# A nanobody interface with a Craterilacuibacter DUF3106 protein

Target, a DUF3106 domain-containing protein from Craterilacuibacter: MTRRLLLCICLYALQASAGTPASPDWNELAEHERQLLAPLARDWNRYSAPKKQDMLALVPDGVTLPPAKRARLQSKLKRWAELTPAQRQLARQNWRKLQAMSPAQQQYWRQQHTPGSLAPR

Starting nanobody: QVQLQESGGGLVQAGGSLRLSCAASERIDRLYVVGWFRQAPGREREFLAQIDRSGDETYYAESVKDRTTISRDNAKNTVYLEMNNLNADDTGIYFCAADFLDTGLFTDDAFYWGQGTQVTVSS

The predicted pose of the binder on its target:
């Protein structure tokens, strides 16, 4: 009786432990999590706990997406991961500058930049 | 799993005001940016406003900044767009959009979109 109860507690605790680390390392992720978040693998262990949780929150939706939309999600993750924090901040600053421009200035600026990118060429 | 639902559209008199709501199916504080676009008939979708996760950084399209306010209530998982002094050019479908990344790319690259709510401004 007590040994079977301990086994149930251990299995339950293992399941809870596997599902709840506050800042899991890459090797602690489940296979389906690593498959979706693969573009982040290189830098994952250096991300903050809040950042890891934000990215893990994508997984339930991501695994149910049609293949084309899943590929788009992973492409966005890859582009994000290729930037440093300073480059991400610069991209946000450039977005703000663009919104402060007149419509004519915005159109000229967009002709000089890649669609969907706010980084200079 | 993230679903965005707009509400508060309808018929508004010219010179009037409206308040649109965007309710999220999940905790909206997990989204780095939430914002609003609109699309008039026969035109491309137009950025209006966005707000970051903290609520401290807001950005507005120059064409509407003087009469538009974006705000968020994380406890209600809702983002609001308030617009004053409406005119016929404000007629269109208003879309809530959101993204999970912090790059500041919030144009047609937003990953989550609502179905839209119609706003019609009459004279």
């Amino acid at each position: 009786m007590t040994r079977r109860l301990l086994l149930c507690i251990c299995l339950y605790a293992l399941q809870a432990s596997a599902g709840t680390p506050a800042s899991p390392d890459w090797n602690e992720l489940a296979e389906h999590e690593r498959q979706l978040l693969a573009p982040l693998a290189r830098d994952w262990n250096r991300y903050s706990a809040p950042k890891k949780q934000d990215m893990l929150a994508l997984v339930p939706d991501g695994v149910t997406l049609p293949p084309a939309k899943r590929a788009r999600l992973q492409s966005k993750l890859k582009r994000w991961a290729e930037l440093t924090p300073a480059q991400r901040q610069l991209a946000r600053q450039n977005w703000r500058k663009l919104q402060a421009m007149s419509p004519a200035q915005q159109q000229y600026w967009r002709q000089q930049h890649t669609p969907g990118s706010l980084a200079p060429r | 799993q993230v679903q965005l639902q707009e509400s508060g559209g309808g018929l508004v008199q010219a010179g009037g005001s409206l308040r649109l709501s965007c309710a999220a199916s999940e905790r909206i504080d997990r989204l780095y940016v939430v914002g609003w676009f609109r699309q008039a008939p026969g035109r491309e979708r137009e950025f209006l406003a966005q707000i970051d996760r903290s609520g401290d950084e807001t950005y507005y399209a120059e064409s509407v900044k003087d009469r538009t306010t974006i705000s968020r209530d994380n406890a209600k998982n809702t983002v609001y767009l308030e617009m004053n002094n409406l005119n016929a050019d404000d007629t269109g479908i208003y879309f809530c959009a959101a993204d999970f990344l912090d790059t500041g790319l919030f144009t047609d690259d937003a990953f989550y979109w609502g179905q839209g709510t119609q706003v019609t401004v009459s004279s």

The site is mostly helical. It includes acidic target residues D54 and D61, a hydrophobic patch (L58, L73, L77), a basic stretch (R72, K76, R79), and the surface around W95. Below, residues belong to the binder unless marked as the target's. Numbering is sequential and follows no antibody scheme. All structures and outcomes are computed predictions, not laboratory measurements.

## Around target W95 and D54

The first variant combines Q50V and Y59Q in CDR2, where Q50 hydrogen-bonds to target W95 and Y59 rests against target R96. The predicted outcome is essentially unchanged affinity, so the starting design remains the running best. In a shifted pose, both new residues meet target W95 while F47 and T107 leave it, perhaps an even trade.

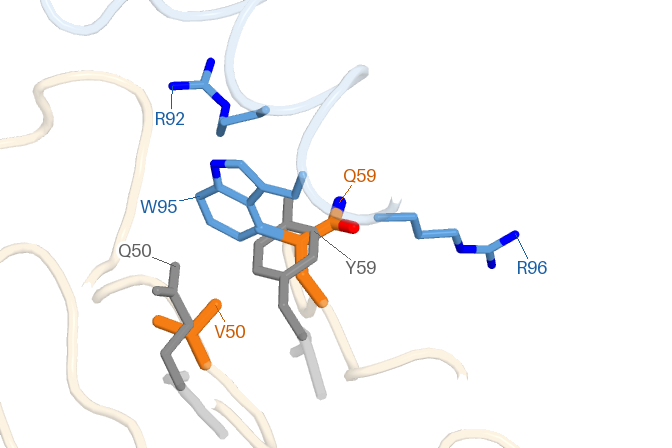
Q50V and Y59Q, with old side chains gray, new ones orange, and target R92, W95 and R96 blue. Throughout, dashed lines are the polar contacts of just the one model drawn; a bond that most other predictions lack is treated as absent in the text.

Y32R alters a CDR1 residue hydrogen-bonded to target K51 and D54, while D102N alters a CDR3 residue salt-bridged to target K51 and R92. Together they sharply lower predicted affinity. The pose moves, and R32 pairs with target D54, but N102 finds no stable partner. Losing the acid may outweigh the new salt bridge.

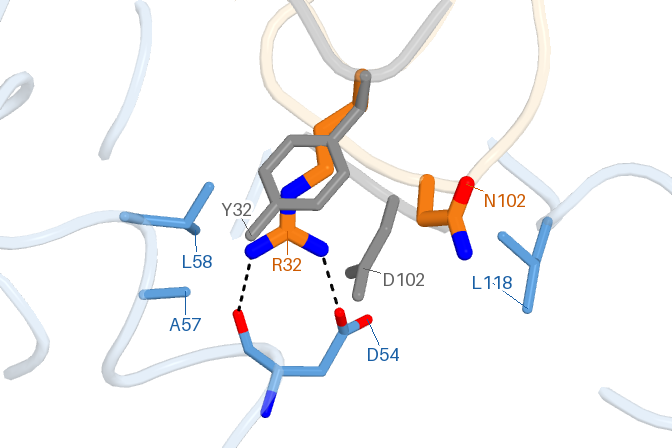
Y32R and D102N near target D54, A57 and L58, with the old binder overlaid on the new pose.

R30M in CDR1 and F106W in CDR3 replace residues that only graze target A57 and W95, respectively. With both, affinity is expected to rise, and the variant becomes the running best. M30 settles against target A57, and W106 reaches target N94, W95, L98, W109 and G116. Added nonpolar contact at either position could be responsible.

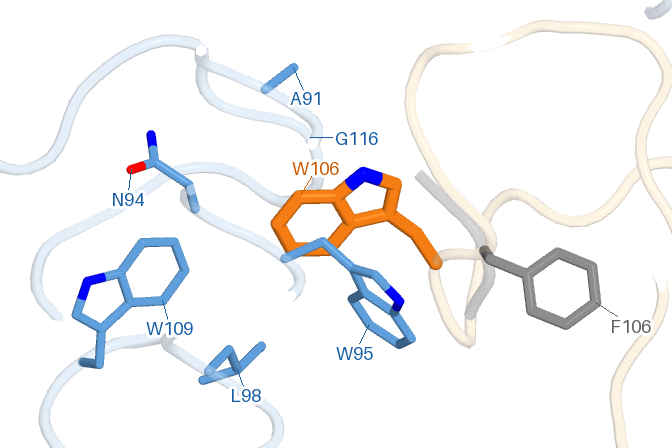
F106W among target N94, W95, L98 and W109.

W106L removes that broadly contacting ring. The variant is predicted to bind worse than the running best. The pose shifts and L106 merely brushes target R110, suggesting that leucine cannot reproduce the tryptophan's packing.

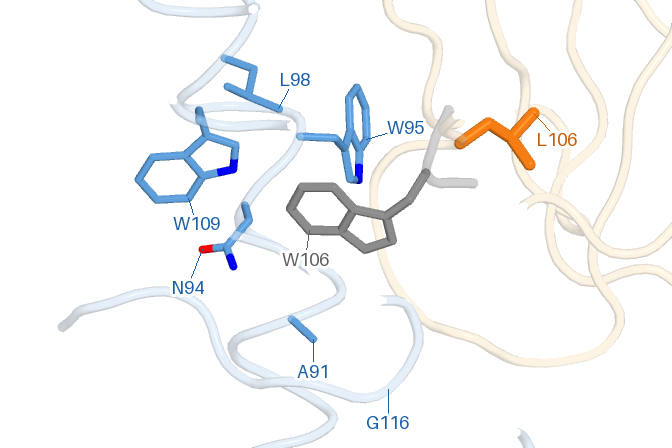
W106L beside target N94, W95, L98 and W109.

## The target's basic helix

Q50M and F111D change a residue lying against target W95 and a CDR3 ring contacting target L65, K69, R72, L73 and K76. The predicted outcome is a large loss of affinity. In an altered pose, M50 meets target R92 and D111 forms salt bridges with target R72 and K76. Charge pairing may compensate poorly for a ring that covers leucines and the aliphatic stems of basic side chains.

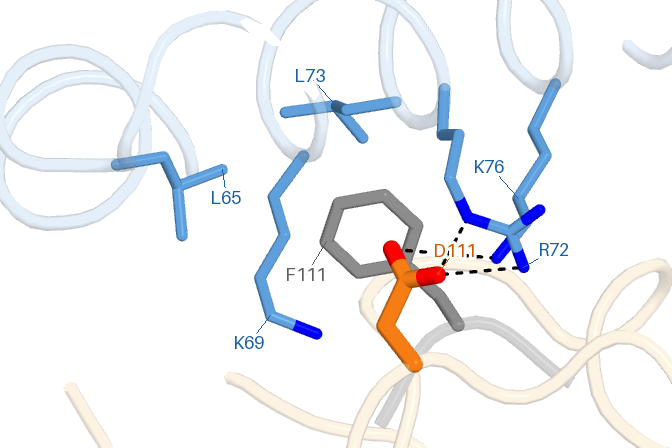
F111D with target L65, K69, R72, L73 and K76.

In CDR3, D99S replaces the acid paired with target K76, and F100Q replaces a ring nestled against target L58, L73, K76 and L77. The pair greatly lowers predicted affinity. No reliable binding pose emerges, plausibly because ionic and hydrophobic anchors disappear together.

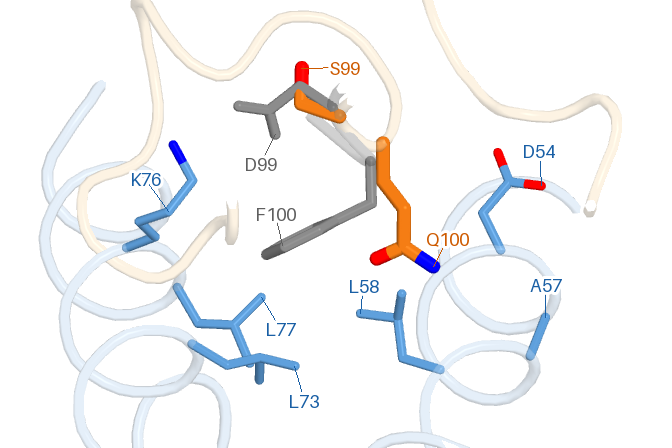
D99S and F100Q overlaid on the earlier pose, near target L58, L73, K76 and L77.

D99N alone neutralizes the same partner of target K76 while preserving its size. With this amide, affinity is expected to fall steeply. Again the binder cannot be placed reliably, which points to a need for the charge itself.

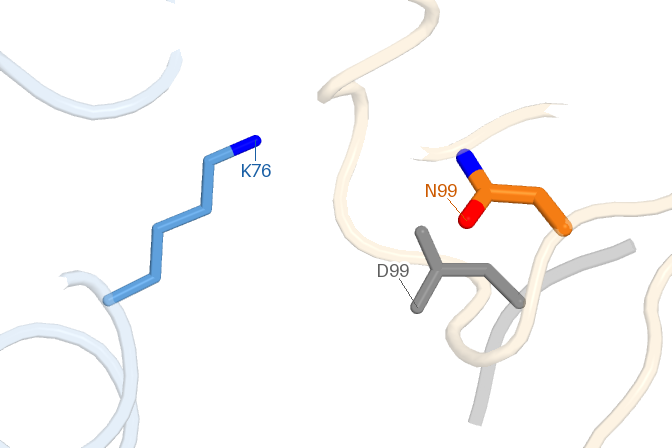
D99N beside target K76.

## Contacts across the three CDRs

Y32Q replaces the tyrosine hydrogen-bonded to target K51 and D54. The variant is predicted to bind better than the running best and takes its place. Q32 keeps only the hydrogen bond to target D54; the contacts do not explain the gain.

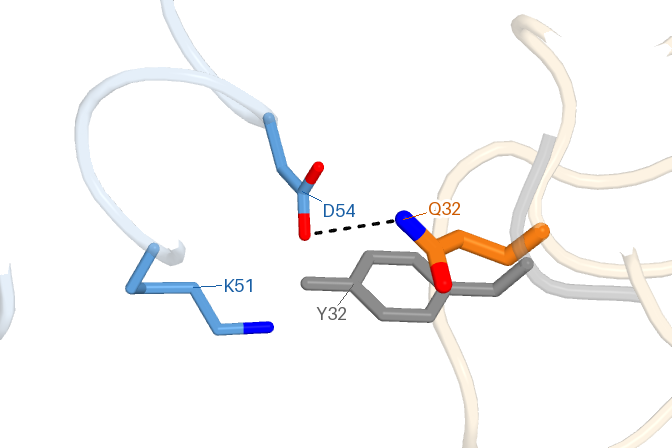
Y32Q with target K51 and D54.

Y59L, L105E and F111W come together. Y59 touches target W95 and R96, CDR3 residue L105 has no consistent partner, and F111 lies along the basic helix. The predicted outcome is a loss of affinity. L59 meets target R96 and Q99, and E105 meets target W95. W111 lacks the contact with target L65 and F100 loses target L77, so the larger ring may unsettle CDR3, although its effect is not isolated.

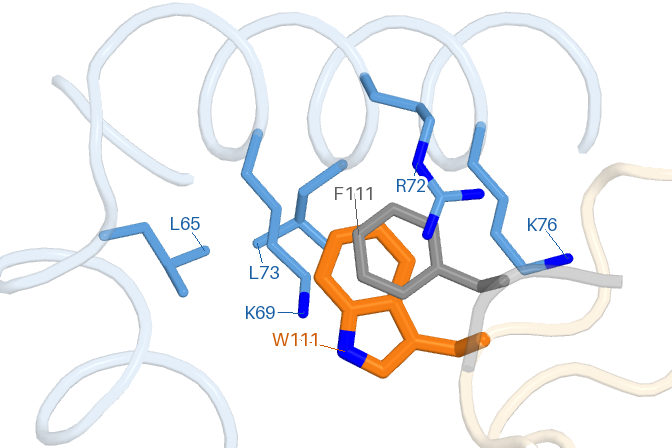
F111W with target L65, K69, R72, L73 and K76.

W106L recurs, now alongside Q32, removing the ring that contacts target N94, W95, L98 and W109. It lowers predicted affinity here too. L106 only skims target R110, and D102 loses its salt bridge to target K51. Apparently nothing offsets the missing packing.

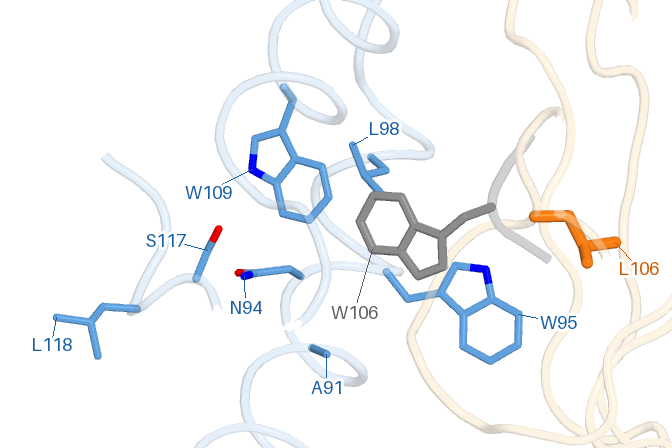
W106L near target N94, W95, L98 and W109.

L105Y, A110L and F111P alter the unengaged L105, an alanine whose backbone hydrogen-bonds to target R72, and the ring along the basic helix. With all three, affinity is expected to drop sharply. No dependable pose results. Proline both removes the ring and constrains the backbone, making it a plausible contributor.

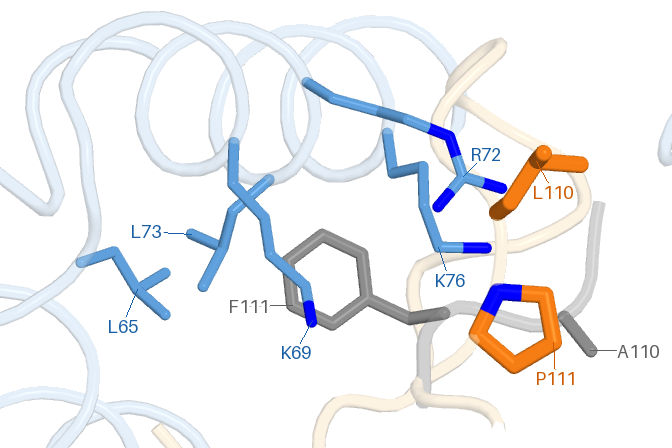
A110L and F111P overlaid on the earlier pose, near target L65, R72 and K76.

Y59H, F100Y and D109Y change the tyrosine on target W95 and R96, the ring on the leucine patch, and a CDR3 acid paired with target K76 and R79. The variant is predicted to bind far worse than the running best. H59 retains target R96. Y100 hydrogen-bonds to target D61 but keeps only target L58 from the patch, while Y109 cannot form salt bridges. Both CDR3 losses probably matter.

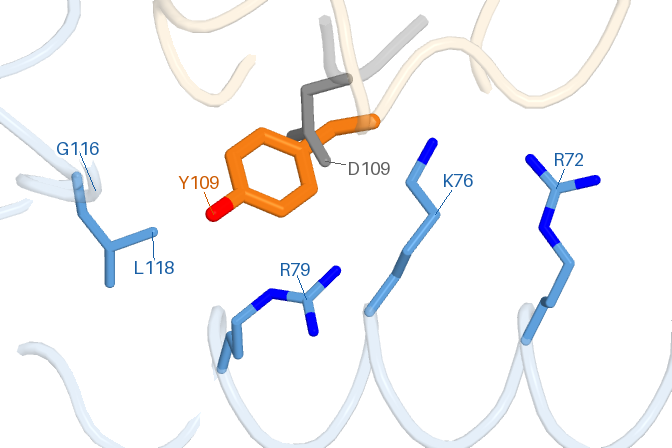
D109Y with target R72, K76 and R79.

## CDR2 and CDR3 near target W95 and R96

Y59H alone replaces the ring touching target W95 and R96. The predicted outcome is little change in affinity, and the mutation is not carried forward. H59 contacts target Q93 instead. This tolerance suggests that the CDR3 mutations drive the preceding loss.

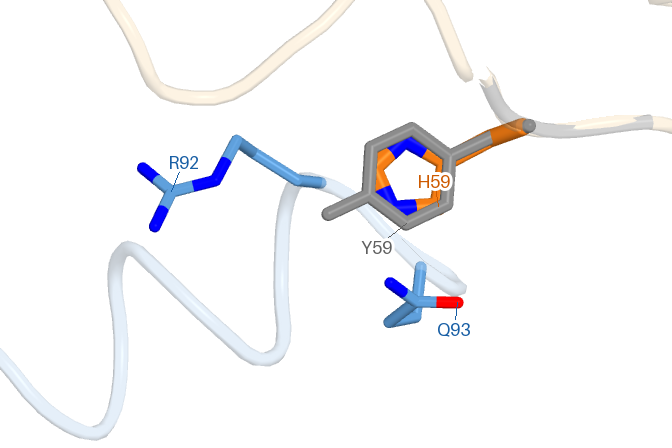
Y59H near target R92 and Q93, with the old binder overlaid on the new pose.

R53K, Y59V and W106S alter a CDR2 salt bridge to target D54 and the two rings contacting target W95. The combination raises predicted affinity and becomes the running best. K53 preserves the bridge, V59 touches target W95, R96 and Q99, and S106 makes no lasting contact. M30 gains packing with target A57 and D61, and Q1 hydrogen-bonds to the backbone of target T64. These gains may offset the lost tryptophan, but no single mutation can be credited.

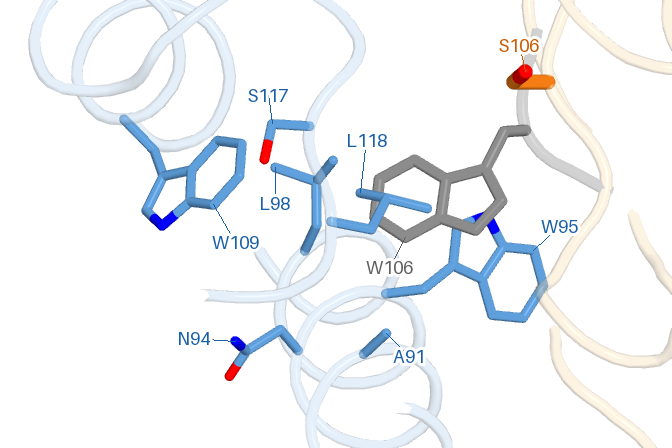
W106S near target N94, W95, L98 and W109.

L105R changes a residue whose backbone now hydrogen-bonds to target W95. Should the binder carry it, affinity is expected to fall greatly. R105 scarcely reaches target W95, and the hydrogen bond disappears. Added positive charge may also suit this largely basic site poorly.

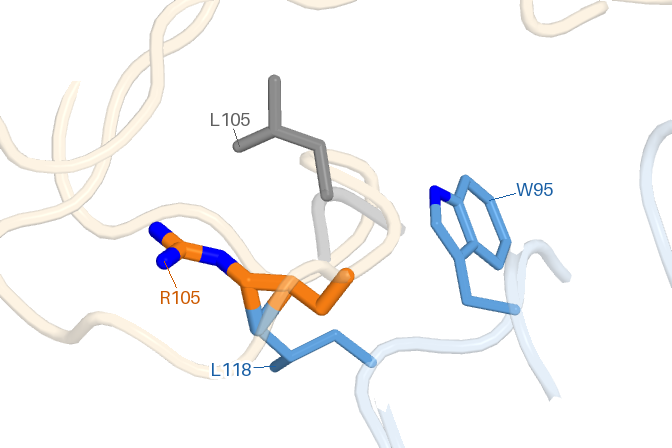
L105R near target W95 and L118, with the old binder overlaid on the new pose.

V59Y and A110P replace the valine on target W95, R96 and Q99 and the alanine bonded to target R72. The variant is predicted to bind worse than the running best. P110 keeps the backbone hydrogen bond, while Y59 engages only target R96. V2 and M30 lose packing with target D61, suggesting that either mutation could affect how the binder sits.

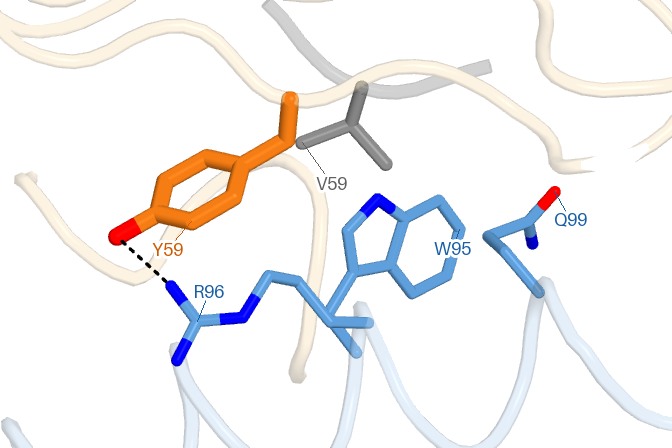
V59Y with target W95, R96 and Q99.

E57V, D109Y and F111D replace a CDR2 acid paired with target R96, the acid paired with target K76 and R79, and the ring along the basic helix. The predicted outcome is a large loss of affinity. No trustworthy pose is found, probably because salt bridges and packing are removed at once.

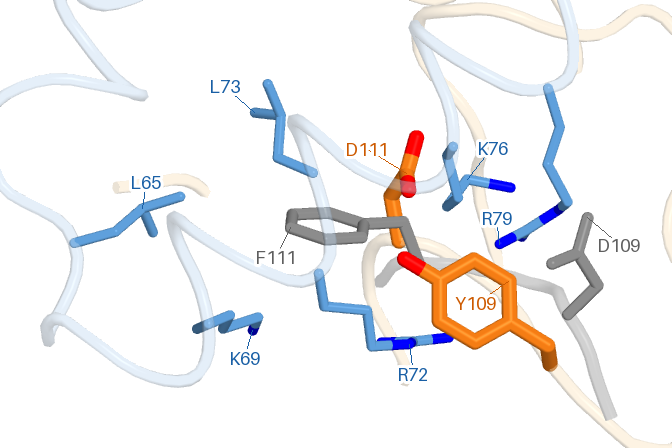
D109Y and F111D overlaid on the earlier pose, near target R72, L73, K76 and R79.

## The complete interface

The best design overall carries R30M, Y32Q, R53K, Y59V and F106S relative to the start. It has a confidently modelled interface and is predicted to bind far better.

Final sequence: QVQLQESGGGLVQAGGSLRLSCAASERIDMLQVVGWFRQAPGREREFLAQIDKSGDETVYAESVKDRTTISRDNAKNTVYLEMNNLNADDTGIYFCAADFLDTGLSTDDAFYWGQGTQVTVSS

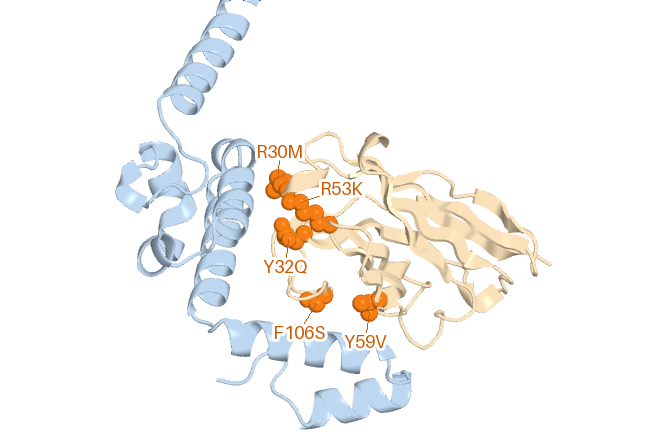
The final complex, with the target pale blue, the binder pale orange, and side chains that differ from the start as orange spheres.

The predictions favor a CDR3 that combines acids with phenylalanines. The clearest single requirement is the charge of D99, facing target K76. Combined mutations also support keeping D102 against target R92, D109 against target K76 and R79, F100 on the leucine patch, and F111 along the basic helix.

Around this core, they favor glutamine over tyrosine at position 32, facing target D54. Nonpolar M30, basic K53 and compact V59 also fit, though each arrives with other mutations. Position 106 accommodates tryptophan or, alongside K53 and V59, serine. The changes to avoid are leucine in place of W106, arginine at 105, neutralizing these CDR3 acids, and trading either anchoring phenylalanine for a polar residue, even one that offers a new salt bridge.